# An antibody Fv against a Pseudomonas DUF3168 domain-containing protein

The starting Fv sat across several loops and strands of its target, a DUF3168 domain-containing protein from Pseudomonas.

Target: MASQFDALMQQADDVLFRTFGEAGGCTYTAPGGAAAPVAVEVIVNRNAQVAGADGLFYTVQFLAELRLHQISPKRDGLLSLPDGRYRLEKPVDSDGLVERWSLLPVR

Starting design: VH: EVQLQQSGADLVKPGASVKLSCTASGFSITDNYMHWVKQRPEQGLEWIGRILAYDGSTKYDPKFQGKATITTDTSSNTAYLQLSSLTSEDTAVYYCASEEAPSPDAFDYWGQGTSVTVSS VL: DIQMTQSPASLSASVGETVTITCRASGNIGNELAWYQQKQGKSPQLLVYSASNLADGVPSRFSGSGSGTQYSLKINSLQPEDFGSYYCQHLYSYPFTFGGGTKLEIK

Folding the sequences together gives this model.
Amino acid sequence: MASQFDALMQQADDVLFRTFGEAGGCTYTAPGGAAAPVAVEVIVNRNAQVAGADGLFYTVQFLAELRLHQISPKRDGLLSLPDGRYRLEKPVDSDGLVERWSLLPVR
Amino acid sequence: EVQLQQSGADLVKPGASVKLSCTASGFSITDNYMHWVKQRPEQGLEWIGRILAYDGSTKYDPKFQGKATITTDTSSNTAYLQLSSLTSEDTAVYYCASEEAPSPDAFDYWGQGTSVTVSS
Amino acid sequence: DIQMTQSPASLSASVGETVTITCRASGNIGNELAWYQQKQGKSPQLLVYSASNLADGVPSRFSGSGSGTQYSLKINSLQPEDFGSYYCQHLYSYPFTFGGGTKLEIK
């Protein structure tokens, strides 16, 4: 059973993803031959500033926010968005409900 | 039973190329990453790179970019490592290993290793 | 690229002793760490994945722990079959580098 805090944060995330998320039709496909695409809600921040391990900020060209109740994001997973396809590169951080990942575009 | 069977030892001359093979049985390589690892005498393990056999995509450690080429043949369930422009630094045992996609993140099965000796 | 610093490089111990091997990553690897055992003349074998999960068939006297940049492998009550070399590896982002290894020898 999720905590009351987790339930409230998920409700807040529902609003954020509805408001700021990419248009419908986004899918995530896990790496591997048997994986099927899963519909996802995703927020993509372009040229996002992220704090590095040295305390200095660095720019992530494509930073995706992914909901963990929808998918379990993995390195090399494929994210199909309205503007193109992307591979998940590195996890950046997680709050247990949303996980942020850098993306690499795929032609 | 799951097994990765590697090709036999090679003795090669400097400047030549060699192509090592790694044939899987008991599973399909299309469901896996296939990795290659180098171990020189009295040295540790070095990750060379990997191929995701499903889509053929590769990643290499920068130290091996241009030295190593990883390919697969899904019809024979085999991964390959080609090493070019061989030098004495390439004398080592080379292992193949599988990693199930998408998880867990670890090298589950290892081949027996192939010894490559580059003689002057 | 993330570098793995493994210590000690060599270790002598007697059957029945408890030993601990450590790995430090140059950046946070999010528990994406594996431990391998390599006996003399043999290929490596997986012991631990995801920092703390024992692979199938690995005795419970092995345990992995840690988070962030600091990780440990503990071997309780050493047995004769435990002597050999041990390697950590991160699987957080490419390239997947190994630690330098620890040779565990019988005293």

Numbering is sequential along each chain. Light Y94 lay against target R75 and D76, with heavy E99 and D105 forming salt bridges to R75 and heavy R50 to D76. Other heavy-chain residues covered target A30 to G33 and reached R87, while the light chain met target K90 and P91.

Structures and outcomes alike came from computational prediction, with nothing measured at the bench. Each trial was compared with the parent, the best design up to that point.

## Around target D76 and the glycine loop

Trial 1, heavy L52Y with heavy D55Q, was predicted to bind much worse. L52 had grazed target P31, and D55 had formed a salt bridge with target R87. The variant could not be placed reliably, so crowding by tyrosine and loss of the charge both remained possible causes.

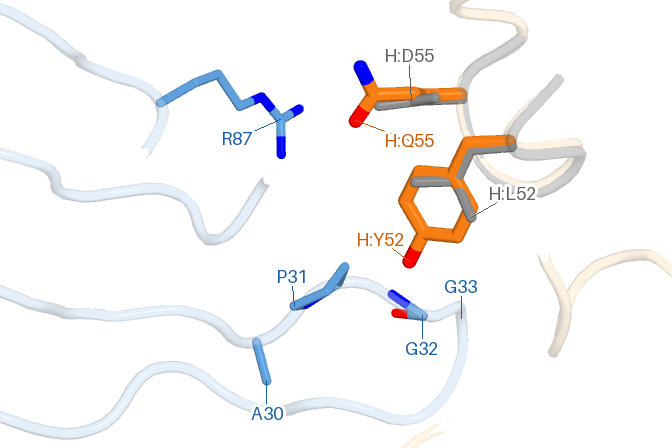
Heavy L52Y and D55Q overlaid on the parent's pose near target P31 and R87, with old side chains gray, new ones orange and target residues blue. Dashes in these pictures mark polar contacts in a single prediction; the discussion ignores those that don't recur across predictions.

In trial 2, heavy Y33L and Y54A left predicted binding about the same. Leucine gave up the hydrogen bond to target D76, and alanine only brushed target G32 and G33, where Y54 had rested. Neither ring seemed essential, though the starting design stayed the parent.

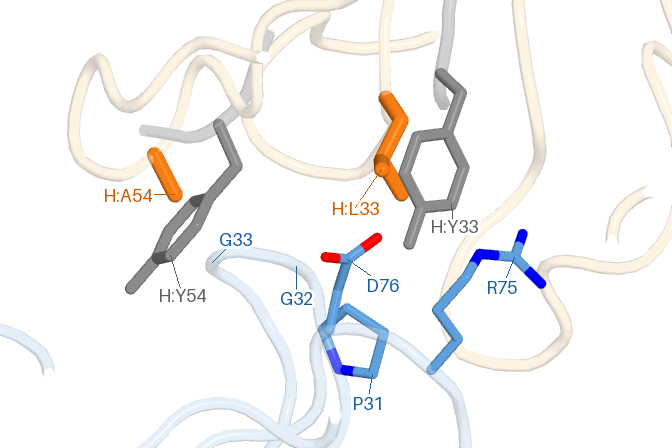
Heavy Y33L and Y54A with target P31 to G33, R75 and D76.

Trial 3 paired heavy A101N with light Y94R and was expected to hurt badly. A101 had only skimmed target P31 and G32, whereas Y94 had lain against target R75 and D76 and hydrogen-bonded to both. No trustworthy pose emerged; an arginine beside R75 may have been repelled.

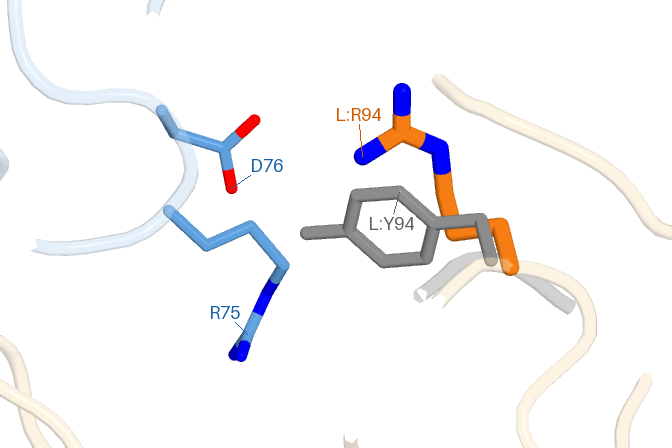
Light Y94R overlaid on the parent's pose beside target R75 and D76.

Heavy Y33H and E99A, in trial 4, were predicted to bind far worse, and their placement was uncertain. The swaps removed the tyrosine bonded to target D76 and a glutamate paired with target R75. Since leucine had been tolerated at 33, I suspected the lost charge, although histidine could also have been responsible.

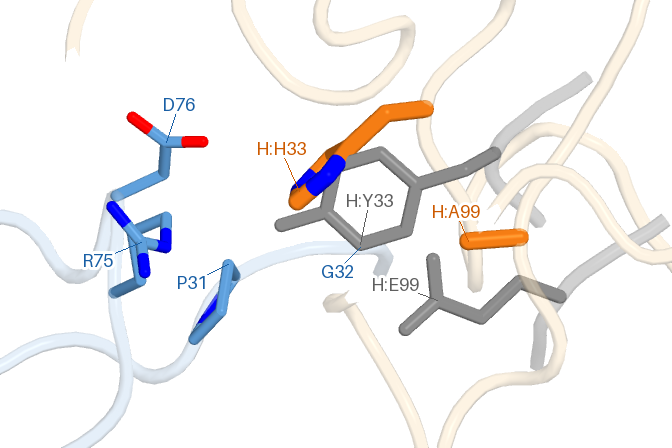
Heavy Y33H and E99A near target P31, G32, R75 and D76.

Trial 5, heavy T30N and L52I, made little predicted difference and was not kept. Position 30 still skimmed target G33, while isoleucine settled against target D76. Heavy D31 gained a hydrogen bond to the G33 backbone, but heavy D105 lost its bridge to target R75, perhaps an even trade.

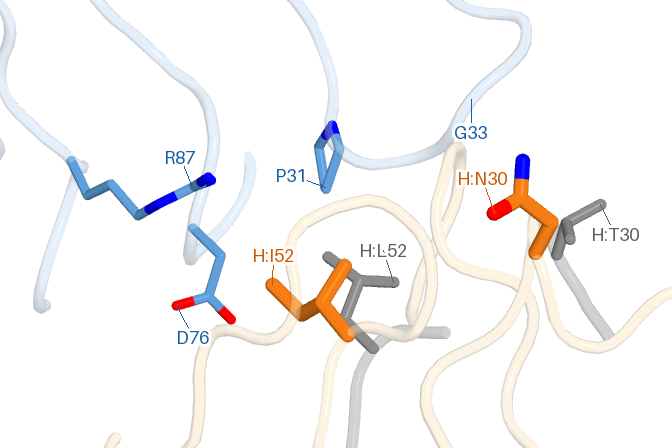
Heavy T30N and L52I with target P31, G33, D76 and R87.

Light Y92A and Y94S were expected to hurt severely in trial 6, which yielded no dependable pose. Y92 had covered target P91 and hydrogen-bonded to its backbone, next to Y94 on target R75 and D76. Such short replacements probably could not supply either ring's surface or reach.

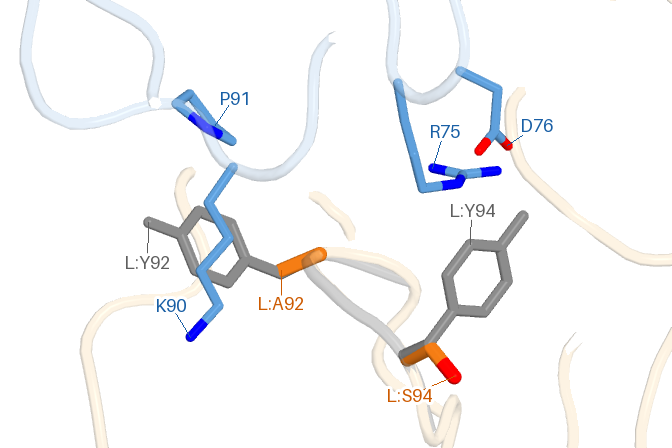
Light Y92A and Y94S overlaid on the parent's pose near target R75, D76, K90 and P91.

## The charged pairs and nearby aromatics

Trial 7 combined heavy D55E with light E32K and was predicted to bind better, becoming the parent. The longer acid kept the bridge to target R87, and light 32 made no persistent contact before or after. Elsewhere, heavy E99 and D105 gained salt bridges to target K74. That shift may explain the gain, but neither swap could be credited alone.

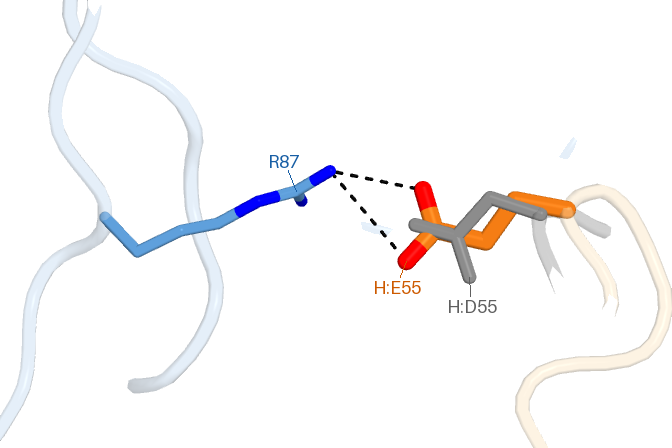
Heavy D55E beside target R87.

Heavy Y33L with light F96L, trial 8, was expected to help, and both were carried forward. Heavy 33 exchanged hydrogen bonds to target D76 and the R75 backbone for nonpolar contact with target P31, while light 96 still leaned on R75. Smaller side chains may have fitted more comfortably. Y33L had appeared in a neutral pair earlier, so its partner or the new background could have mattered.

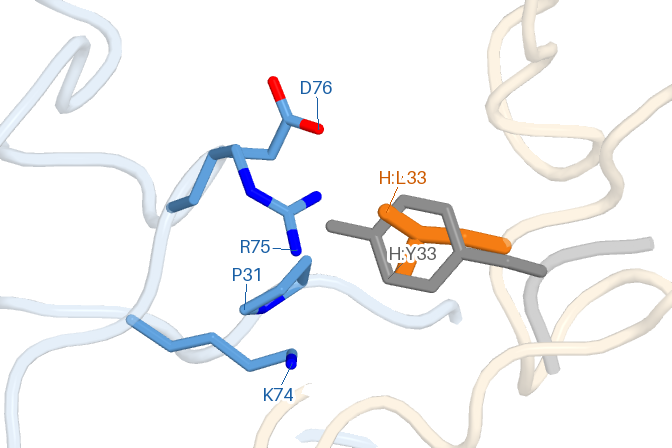
Heavy Y33L among target P31, K74, R75 and D76.

## The heavy-chain rim and the centre

Trial 9 introduced heavy D31W and light L91W, and was predicted to bind much worse. W31 pressed against target G33 and A34, which aspartate had only brushed; W91 kept the backbone hydrogen bond to target R75 and added packing there. However, heavy T30 lost its backbone bond to G33, and light L96 lost contact with R75. The bulky rings seemed to displace their neighbours.

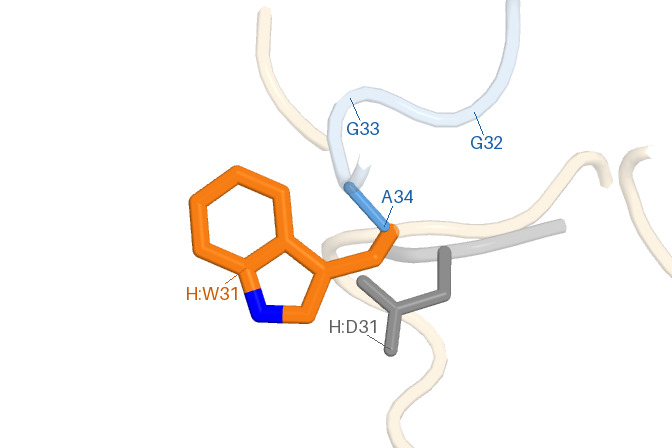
Heavy D31W beside target G32, G33 and A34.

For heavy T30N and E55P in trial 10, predicted binding was essentially unchanged, and the parent stood. N30 preserved the bond to target G33, as a main-chain interaction can. Proline gave up the bridge to target R87, possibly offset by new heavy-chain contacts with target K74 and D76. That made lost charge alone a less convincing explanation for trial 1.

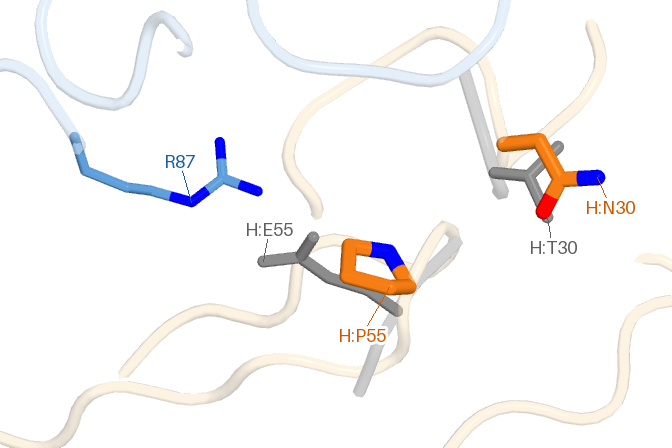
Heavy T30N and E55P with target R87.

Trial 11, heavy D31Q and E99D, was expected to hurt greatly. Glutamine made firmer contact with target A34, and D99 still bridged target K74 and R75, but light Y94 lost its hydrogen bond to R75. The shorter acid may have disturbed that arrangement, or D31 may have mattered more than it appeared to. The contacts did not fully explain so large a drop.

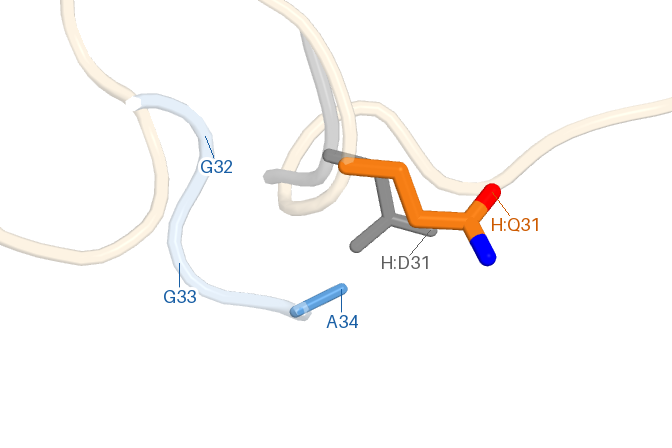
Heavy D31Q near target G32, G33 and A34.

With heavy L33H and light Y94N, trial 12 was predicted to bind far worse and had no reliable placement. The swaps replaced the leucine on target P31 and the tyrosine on target R75 and D76. Asparagine can hydrogen-bond but lacks a broad ring, a plausible weakness here, though histidine again confounded the comparison.

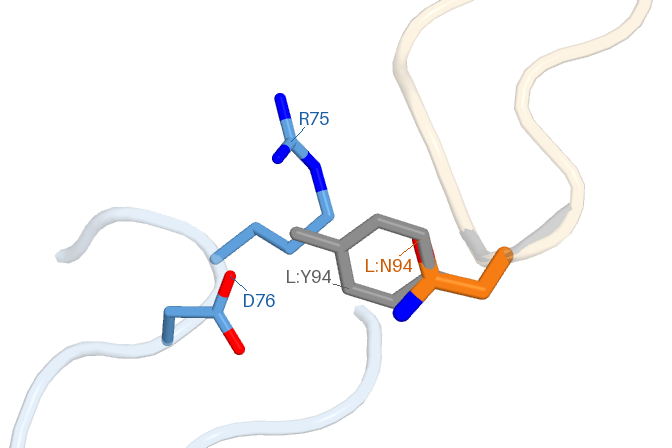
Light Y94N overlaid on the parent's pose next to target R75 and D76.

## The light-chain edge and heavy loop tips

Trial 13, heavy S103G with light G30F, was predicted to bind better and became the parent. Light G30 had made no lasting contact, whereas phenylalanine lay across target P91, V92 and D93. Heavy 103 kept its backbone hydrogen bond to target K74, and heavy P104 gained one. The newly covered strand was an attractive explanation, but glycine may also have helped the heavy loop settle.

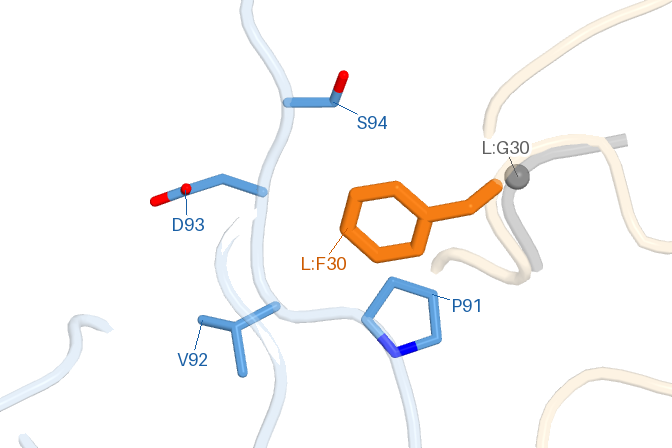
Light G30F against target P91, V92, D93 and S94.

Heavy Y54V and P102A were expected neither to help nor to hurt in trial 14, and were set aside. Valine still covered target G32 and G33, while alanine loosened proline's contact with target A30. A modest side chain apparently sufficed against the exposed glycine backbone.

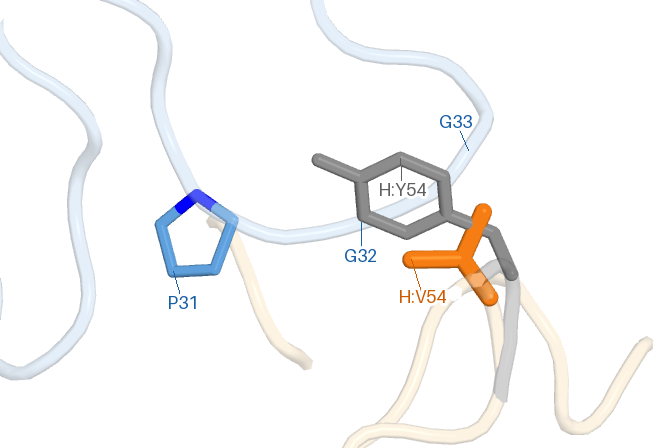
Heavy Y54V beside target P31, G32 and G33.

Trial 15, heavy G103R and light L91F, was predicted to bind about as well as the parent, which was retained. Arginine kept the bond to target K74, consistent with the backbone doing the work there. Phenylalanine lost L91's backbone bond to target R75, and heavy P104 lost its bond to K74; the contacts did not show why this cost so little.

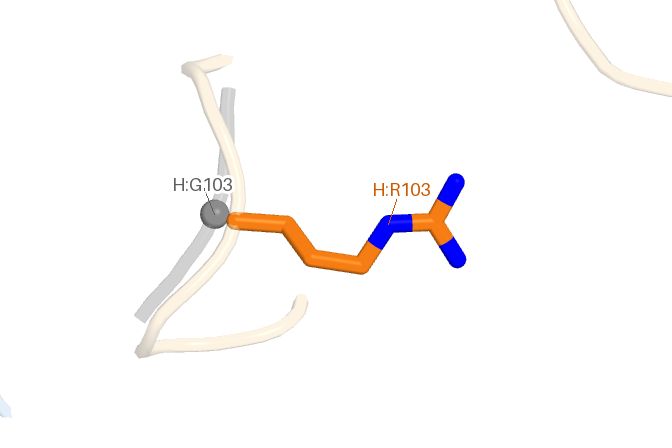
Heavy G103R, with no target residue close enough to be drawn.

In trial 16, heavy Y54A and P102S brought no clear predicted change and were not adopted. Alanine still touched target G32, serine only skimmed target A30 and A35, and heavy T30 lost its backbone bond to target G33. This edge again appeared forgiving of smaller residues.

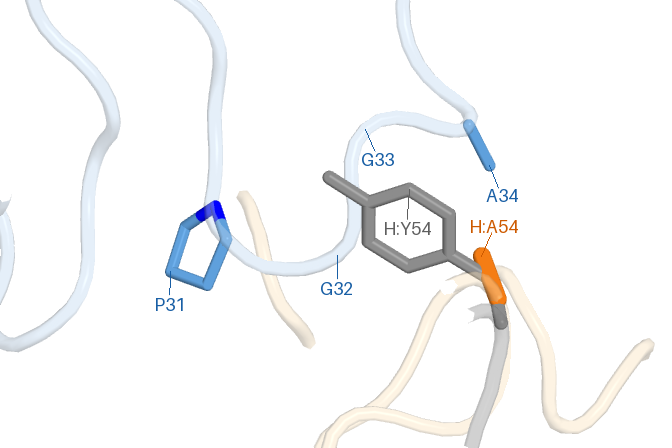
Heavy Y54A near target P31 to A34.

## The whole interface

The best design came from trial 13 and carried heavy Y33L, D55E and S103G with light G30F, E32K and F96L. It was confidently placed and predicted to bind far better than the start.

Final design: VH: EVQLQQSGADLVKPGASVKLSCTASGFSITDNLMHWVKQRPEQGLEWIGRILAYEGSTKYDPKFQGKATITTDTSSNTAYLQLSSLTSEDTAVYYCASEEAPGPDAFDYWGQGTSVTVSS VL: DIQMTQSPASLSASVGETVTITCRASGNIFNKLAWYQQKQGKSPQLLVYSASNLADGVPSRFSGSGSGTQYSLKINSLQPEDFGSYYCQHLYSYPLTFGGGTKLEIK

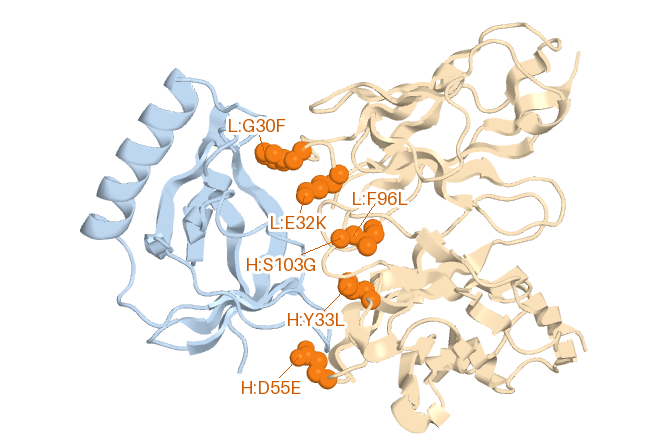
The final complex, with the target pale blue, the binder pale orange and side chains that differ from the start as orange spheres.

The predictions favored a binder centred on target K74, R75 and D76. Heavy E99 and D105 supplied acids for the basic pair, CDR-H3 backbone groups bonded to K74, and heavy R50, never varied, countered D76. Light Y94 offered both a ring and a hydroxyl to R75 and D76. Around that centre, the preferred design had leucines at heavy 33 and light 96, and aromatics at light 30 and 92 over target K90 to D93. Heavy 30, 54, 55, 102 and 103 accepted some variety.

The predictions argued against replacing light Y94, shortening or neutralising heavy E99, putting histidine at heavy 33, or enlarging heavy D31. They also cast doubt on tyrosine at heavy 52 and tryptophan at light 91. Because every swap came with a partner, these were patterns across pairs, with no single swap's effect established.